The target is a peptidoglycan domain protein: MSQFNVAFQITMRNEGGYANTPEDAGGETYKGIARNYWPSWAGWPIVDGVKAKHPAKLNTALASSTGLQTLVMSFYKSNFWDAMFMDAMHDQQLANQLFDTAVNMGIGTAAKILQKAINQLRPGTLVIDGQAGPKTIAAANAIDAEVLYKAVCELRKQKYEAIIQANPSQVKFSRSWFSRIVPYQHLS

The starting design is a 67-residue minibinder with three helices: MTKEEYKQAFKELIAIVKKGNKRGEYTEEEAKEALRLYKALKEANPSDYGFDNKELFKITVLFLAGL

Folding the sequences together gives this model.
């Protein structure tokens, strides 16, 4: 069974701490959580309280808040991992890739990529509705993990290529995007 | 546009993108409005209105990926 903490560590390894523009127009992020997108996140009162103390090292002060770090993990687990039923996914690398896709491209997009990959390998299996529920995960577990992983990665790559075609200025971010699509590892 | 108008346009774009991404698709009306808002925000340059260019980039990826 796949573990959230493994996927979380991989996806979050390159996320910085606190970031904001010079204006308080709502451009704040903490560990990838954008205030404009997630204004009701329970971590924001804690972030606000720490900022109000004007610490010499804001990121150090935020990192020392155990409650804040628990809220960051709970945020990613509930909004992405649990919402896609990844605890039931047998293959850890599939779960890692799908979680990373959900965080970076959206949960509906990640669900459709998985569903499309399953239907390419076993036609007629799923409705491609963008809702990765227990039936989707059960179908994923019935397919060879490496074969399905490669199909998921190919569809993720194609989605990024389509974004670049629609908006060529996005090509400057493509190295970061494609770096997230790693080869399937055969562990000894 | 004013800073307040920029903030409101950004909030509206986020609302459409969040709803469409969770649902797994956009209605024709939602996609049309999101494209209009995205174009206006991109042309206005987020830094001039106190927004992080990185945040507009992330919202753009979420929107385009969900189409």
């Amino acid at each position: 069974m796949s573990q959230f903490n493994v996927a979380f560590q991989i996806t979050m390894r390159n996320e910085g701490g606190y970031a904001n523009t010079p204006e308080d127009a709502g451009g704040e992020t903490y560990k990838g959580i954008a205030r404009n997108y997630w204004p009701s996140w329970a971590g924001w009162p804690i972030v606000d309280g720490v900022k109000a103390k004007h610490p010499a090292k804001l990121n150090t002060a935020l990192a020392s808040s155990t409650g804040l770090q628990t809220l960051v993990m709970s945020f990613y687990k509930s909004n992405f991992w649990d919402a896609m039923f990844m605890d039931a996914m047998h293959d850890q690398q599939l779960a890692n890739q799908l979680f990373d896709t959900a965080v970076n491209m959206g949960i509906g997009t990640a669900a459709k990529i998985l569903q499309k990959a399953i239907n390419q390998l076993r036609p007629g299996t799923l409705v491609i509705d963008g809702q990765a529920g227990p039936k989707t995960i059960a179908a994923a577990n019935a397919i060879d993990a490496e074969v399905l992983y490669k199909a998921v990665c190919e569809l993720r790559k194609q989605k990024y290529e389509a974004i670049i075609q629609a908006n060529p200025s996005q090509v400057k971010f493509s190295r970061s995007w494609f770096s997230r699509i790693v080869p399937y590892q055969h562990l000894s | 546009m004013t800073k307040e108008e920029y903030k409101q346009a950004f909030k509206e774009l986020i609302a459409i993108v969040k709803k469409g991404n969770k649902r797994g698709e956009y209605t024709e009306e939602e996609a049309k409005e999101a494209l209009r808002l995205y174009k206006a925000l991109k042309e206005a340059n987020p830094s001039d209105y106190g927004f992080d260019n990185k945040e507009l980039f992330k919202i753009t990826v979420l929107f385009l990926a969900g189409l």

Binder helix 1 lies against target Asn36, Tyr37 and Trp38 and reaches the backbone around Gly106. Helix 2 touches target Asn167. Helix 3 runs across a largely hydrophobic target surface that includes Tyr37, Met105, Ile163, Phe173 and Trp177. All structures and binding changes described here are computational predictions, not experimental observations.

## Mutant 1

Changing binder glutamate 55 to tyrosine gives far weaker predicted binding than the starting design, our first running best. Glu55, in helix 3, rests against target Asn36 and hydrogen-bonds to it. With tyrosine, the binder cannot be placed reliably, perhaps because the ring is too bulky here.

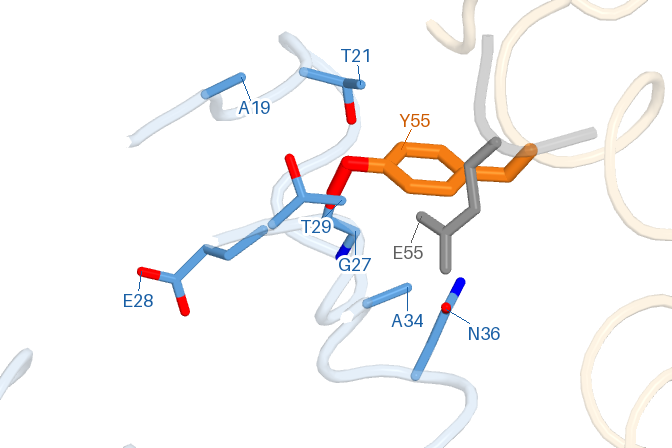
Glutamate 55 to tyrosine near target Thr21, Ala34 and Asn36, with the old side chain gray, the new one orange and target residues blue. These views use one predicted model apiece and draw its polar contacts as dashes; the discussion ignores those that don't recur across predictions.

## Mutant 2

With binder lysine 42 changed to isoleucine, the modeled complex weakens. Lys42 reaches from helix 2 to hydrogen-bond with target Asn167. The shorter, nonpolar isoleucine makes no lasting contact, so reach or polarity may matter.

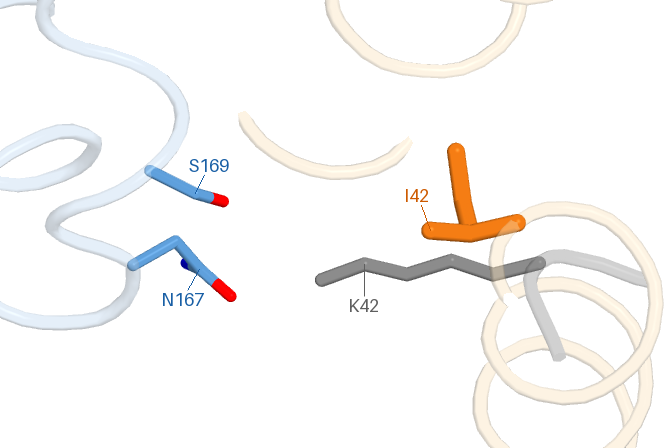
Lysine 42 to isoleucine, with target Asn167 and Ser169.

## Mutant 3

Changing asparagine 21 to glutamine, glutamate 55 to methionine and leucine 67 to valine in the binder is expected to lower affinity. Gln21 adds hydrogen bonds to target Met105 and Thr109. Met55 trades the bond to target Asn36 for packing against Gly26, Ala34 and Tyr37, while position 67 stays peripheral. This mutant alone cannot separate the effects.

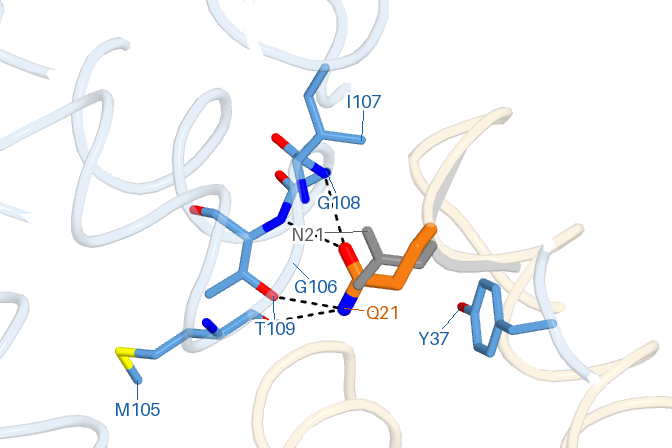
Asparagine 21 to glutamine, with target Tyr37 and Met105 through Thr109.

## Mutant 4

The modeled complex suggests that binder asparagine 21 to glutamine, alone, tightens binding. Asn21, in helix 1, already bonds to the target backbone at Ile107 and Gly108. Glutamine, one methylene longer, also reaches the Met105 backbone and both the backbone and side chain of Thr109. An amide both donates and accepts hydrogen bonds, which probably suits this exposed backbone.

Gln21 is carried forward in the new running best. The loss in mutant 3 therefore points to Met55, Val67 or both.

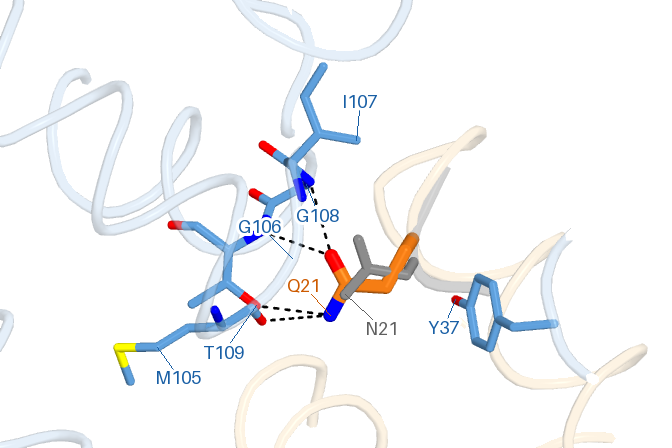
Asparagine 21 to glutamine, beside target Met105, Ile107, Gly108 and Thr109.

## Mutant 5

Should binder lysine 18 become arginine, predicted recognition continues essentially unaltered. Both long, positive side chains extend from helix 1 to lie against target Tyr37 and Trp38 and bond to the Tyr37 backbone. The running best keeps lysine.

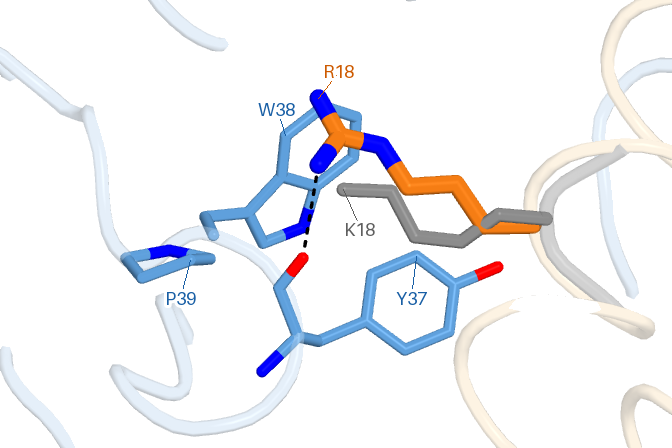
Lysine 18 to arginine, with target Tyr37, Trp38 and Pro39.

## Mutant 6

For binder lysine 42 to isoleucine, glutamate 55 to valine and threonine 60 to serine, predicted binding deteriorates sharply relative to the running best. Ile42 and Val55 give up the hydrogen bonds to target Asn167 and Asn36, with Val55 meeting Gly27 instead. Ser60 only grazes target Gln170. Ile42, already unfavorable alone, probably explains part of the loss.

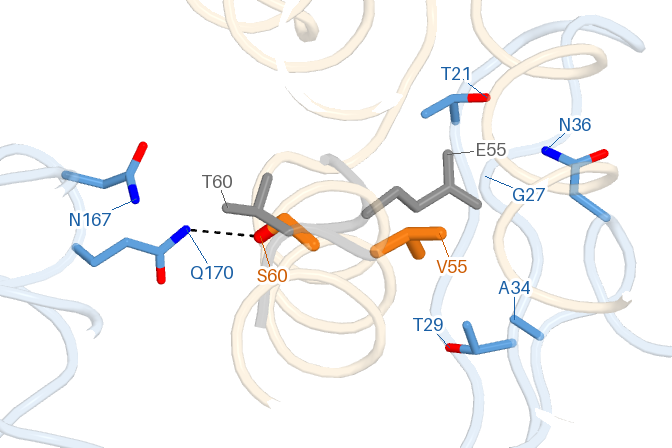
Glutamate 55 to valine and threonine 60 to serine, with target Gly27, Asn36, Asn167 and Gln170.

## Mutant 7

A binder with lysine 42 to methionine, glutamate 55 to glutamine and glycine 66 to asparagine is predicted to fall far short of the running best. Met42 loses the bond to target Asn167, Gln55 turns from target Asn36 to the Gly27 backbone, and the binder shifts. Asn66 bonds to the target Met105 backbone while Gln21 lets go of it, so the two may compete.

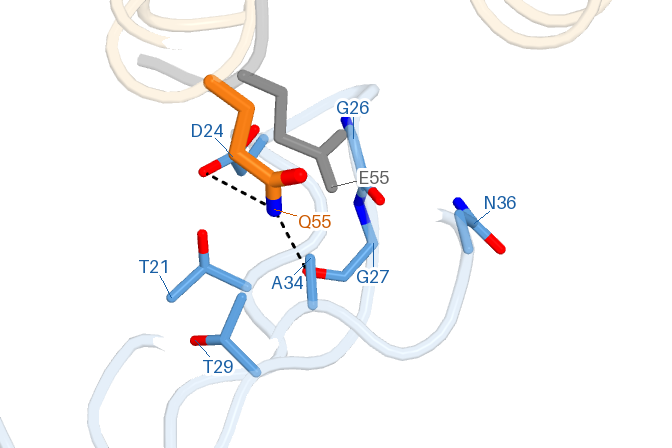
Glutamate 55 to glutamine, with target Gly26, Gly27, Thr29 and Asn36.

## Mutant 8

Owing to binder lysine 18 to arginine, glutamate 55 to methionine and valine 61 to threonine, the modeled complex weakens. Arg18 preserves the lysine's contacts, and Thr61 adds a hydrogen bond to target Gln170. Met55 is the likeliest cause, since it exchanges the bond to target Asn36 for contact with Ala34.

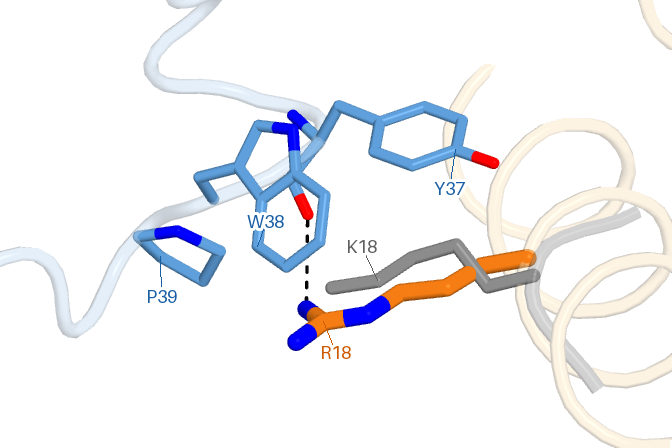
Lysine 18 to arginine, beside target Tyr37 and Trp38.

## Mutant 9

Changing lysine 7 to arginine, glutamate 25 to lysine and glutamate 55 to aspartate in the binder is expected to leave affinity about the same. Positions 7 and 25 remain at the fringe. Asp55 keeps the bond to target Asn36 and adds one from its backbone to Tyr37, suggesting that either carboxylate can serve. None of these changes is kept.

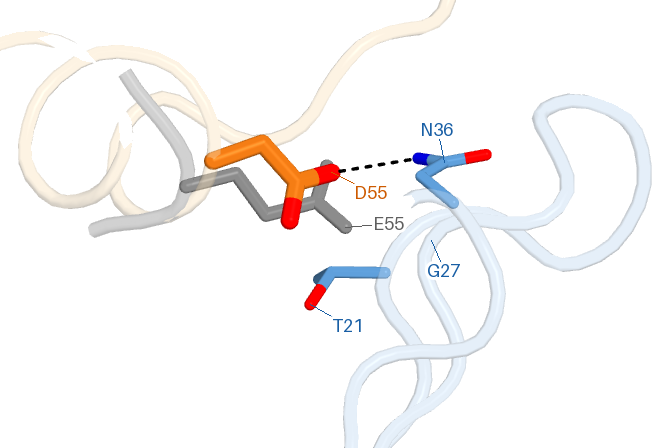
Glutamate 55 to aspartate, with target Thr21, Gly27 and Asn36.

## Mutant 10

The modeled complex suggests that binder leucine 67 to tyrosine loosens binding. The terminal leucine merely brushes target Lys159, and tyrosine finds no stable partner. Binder Lys42 also loses its bond to target Asn167, but the local contacts do not explain the result.

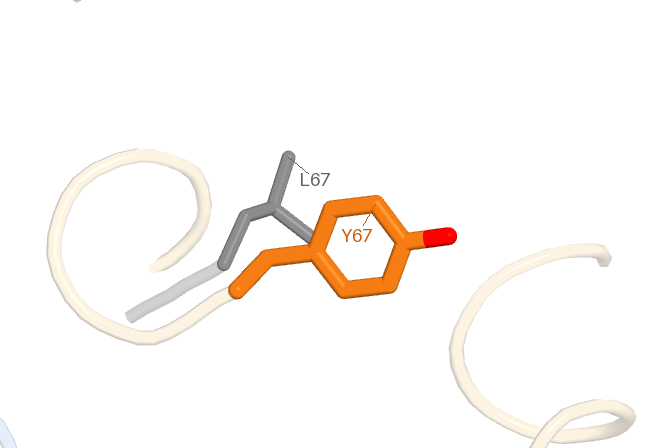
Leucine 67 to tyrosine, with no target residue close enough to draw.

## Mutant 11

Should binder valine 61 become threonine, predicted recognition stays much the same. Both similarly shaped side chains sit against target Trp177 from helix 3. Threonine's new hydrogen bond to target Gln170 may only repay the cost of taking a hydroxyl out of water. Valine stays, and with Arg18 and Thr61 each neutral alone, the case against Met55 in mutant 8 grows.

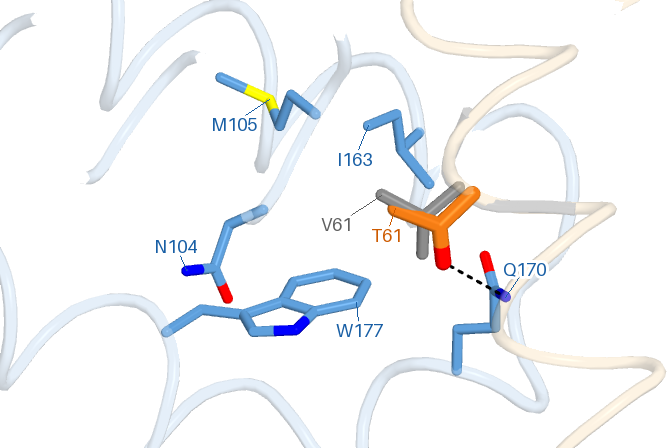
Valine 61 to threonine, with target Met105, Ile163, Gln170 and Trp177.

## Mutant 12

For binder glutamate 55 to methionine, lysine 58 to tyrosine and glycine 66 to aspartate, computed binding deteriorates greatly. In the running best, Glu55 bonds to target Asn36, Lys58 skims Gly32, and the Gly66 backbone bonds to Thr109. The mutant yields no trustworthy arrangement, so its contacts cannot assign blame.

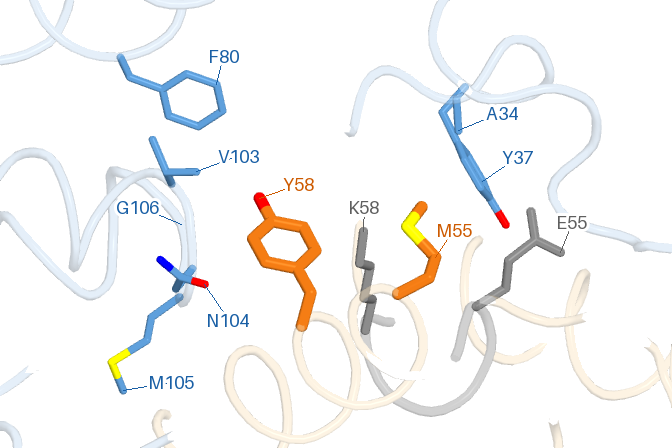
Glutamate 55 to methionine and lysine 58 to tyrosine, with target Ala34, Tyr37, Phe80 and Met105.

## Mutant 13

A binder with glutamine 21 to asparagine, glutamate 55 to valine and leucine 64 to tyrosine is predicted to underperform the running best. Asn21 gives up most of the bonds to the target backbone, and Val55 loses target Asn36. Tyr64 extends its packing from target Ile163 to Ala166 and Asn167, apparently without compensating.

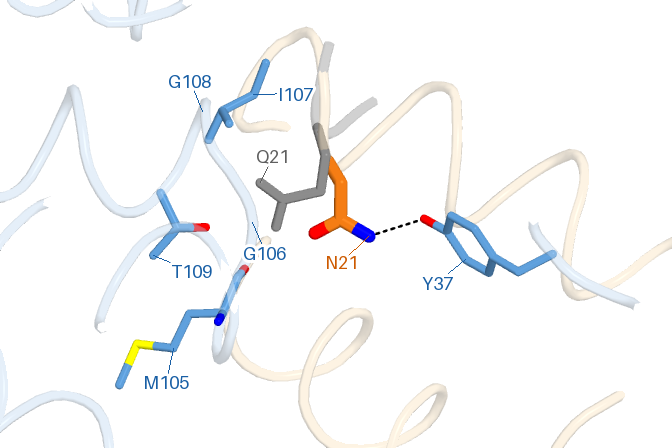
Glutamine 21 to asparagine, with target Tyr37 and Met105 through Thr109.

## Mutant 14

With binder lysine 3 to glutamine, lysine 18 to phenylalanine and isoleucine 59 to valine, the modeled complex weakens severely. Beforehand, Lys3 forms a salt bridge with target Asp24, while Lys18 and Ile59 both lie against target Tyr37. Afterward, the binder's placement is too uncertain to identify a cause.

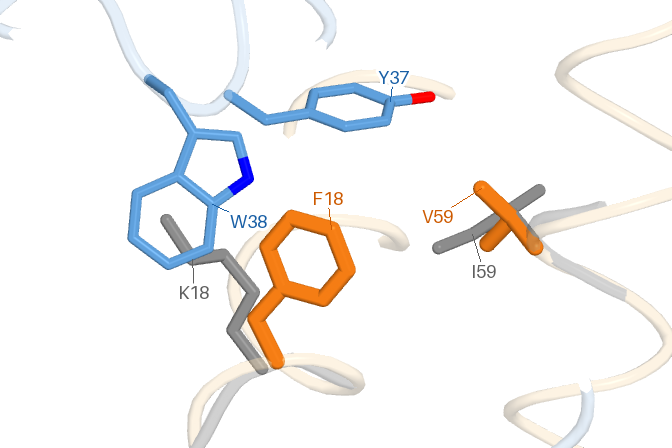
Lysine 18 to phenylalanine and isoleucine 59 to valine, with target Tyr37 and Trp38.

## Mutant 15

Changing lysine 18 to phenylalanine, lysine 22 to threonine and phenylalanine 57 to methionine in the binder is expected to raise affinity. Phe18 loses a hydrogen bond but sets an aromatic ring against target Tyr37 and Trp38. Thr22, in helix 1, loses its backbone bond to target Gln131.

In helix 3, Phe57 contacts target Gln170 and Phe173, whereas Met57 contacts Phe173 and Trp177. Its flexible, sulfur-containing chain may fit these rings better. The binder backbone at 55 and 59 also gains bonds to target Tyr37. All three changes enter the running best.

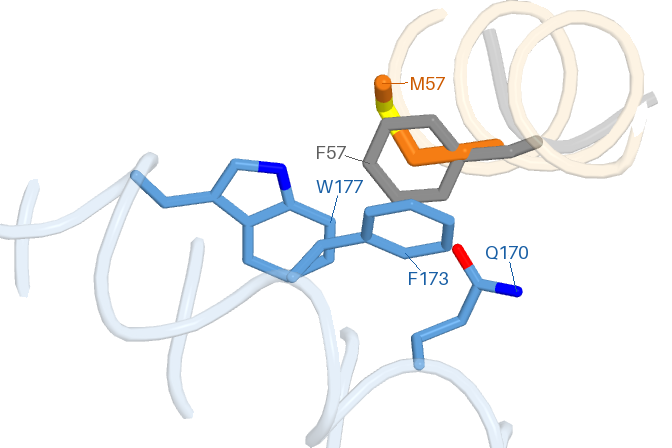
Phenylalanine 57 to methionine, with target Gln170, Phe173 and Trp177.

## Mutant 16

The modeled complex suggests that returning binder threonine 22 to lysine loosens binding. Threonine only lightly touches target Ile107 and Gln131, and lysine restores the backbone bond to Gln131. However, the bonds from binder 55 and 59 to target Tyr37 disappear. Thr22 stays, and may help indirectly by influencing how the binder sits.

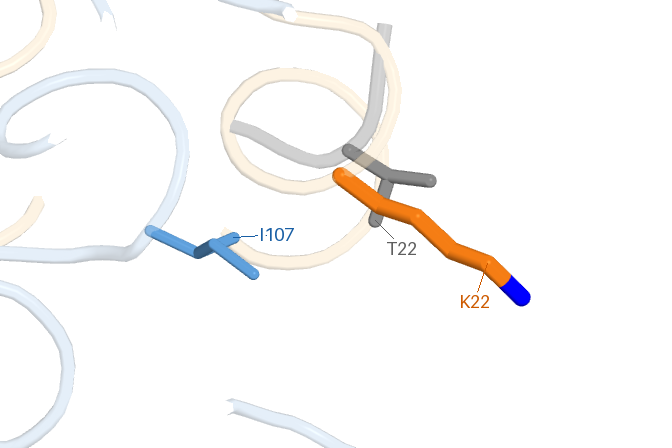
Threonine 22 to lysine, with target Ile107.

## Mutant 17

Should binder methionine 57 return to phenylalanine, predicted recognition deteriorates steeply. The ring contacts target Gln170, Lys172 and Phe173 but misses Trp177, and the bonds from binder 55 and 59 to target Tyr37 again vanish. This single change shows that Met57 matters in this design, plausibly by letting helix 3 settle against the target.

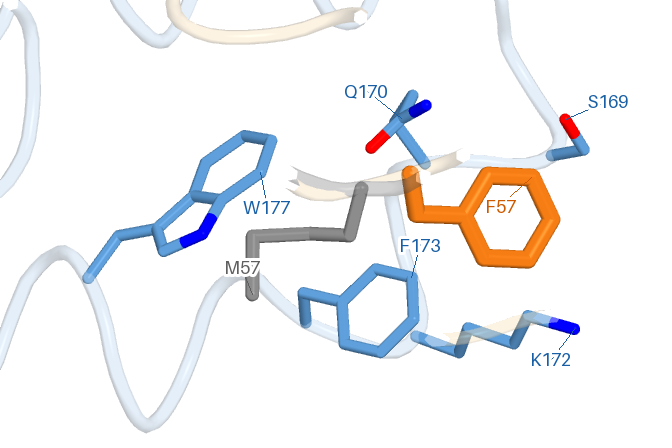
Methionine 57 to phenylalanine, with target Gln170, Lys172, Phe173 and Trp177.

## What the target wants

The best design overall is mutant 15: MTKEEYKQAFKELIAIVFKGQTRGEYTEEEAKEALRLYKALKEANPSDYGFDNKELMKITVLFLAGL

It carries Phe18, Gln21, Thr22 and Met57, has a confidently modeled interface, and is predicted to bind far better than the start.

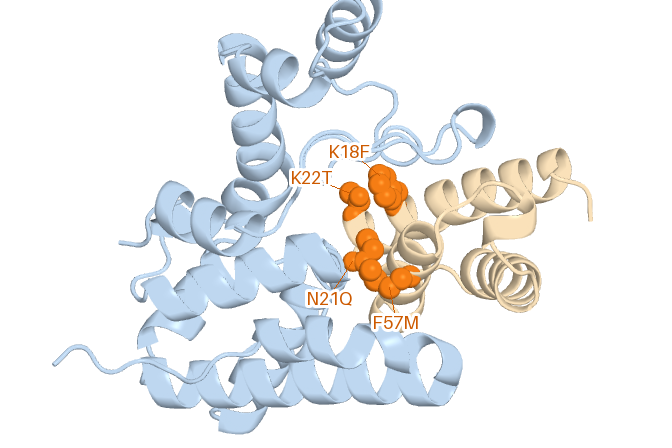
The whole final complex, with the target pale blue, the binder pale orange and side chains that differ from the start as orange spheres.

The predictions favor glutamine at binder position 21, long enough to bond along target Met105 to Thr109, and flexible methionine at 57, against target Phe173 and Trp177. They also prefer threonine to lysine at 22. Hydrophobic binder residues 14, 18, 59 and 62 surround target Tyr37, although the benefit of Phe18 is never isolated. Nonpolar residues at binder 61, 64 and 65 cover target Met105 and Ile163, and threonine is tolerated at 61 in an earlier design.

On the polar side, the predictions favor keeping lysine at binder 42, near target Asn167, and a carboxylate at 55. Every mutant lacking that carboxylate fares worse, though most carry other changes, and the final design does without its bond to target Asn36. The predictions argue against aromatic rings at 55, 57 and 67, isoleucine at 42, and a shorter amide at 21.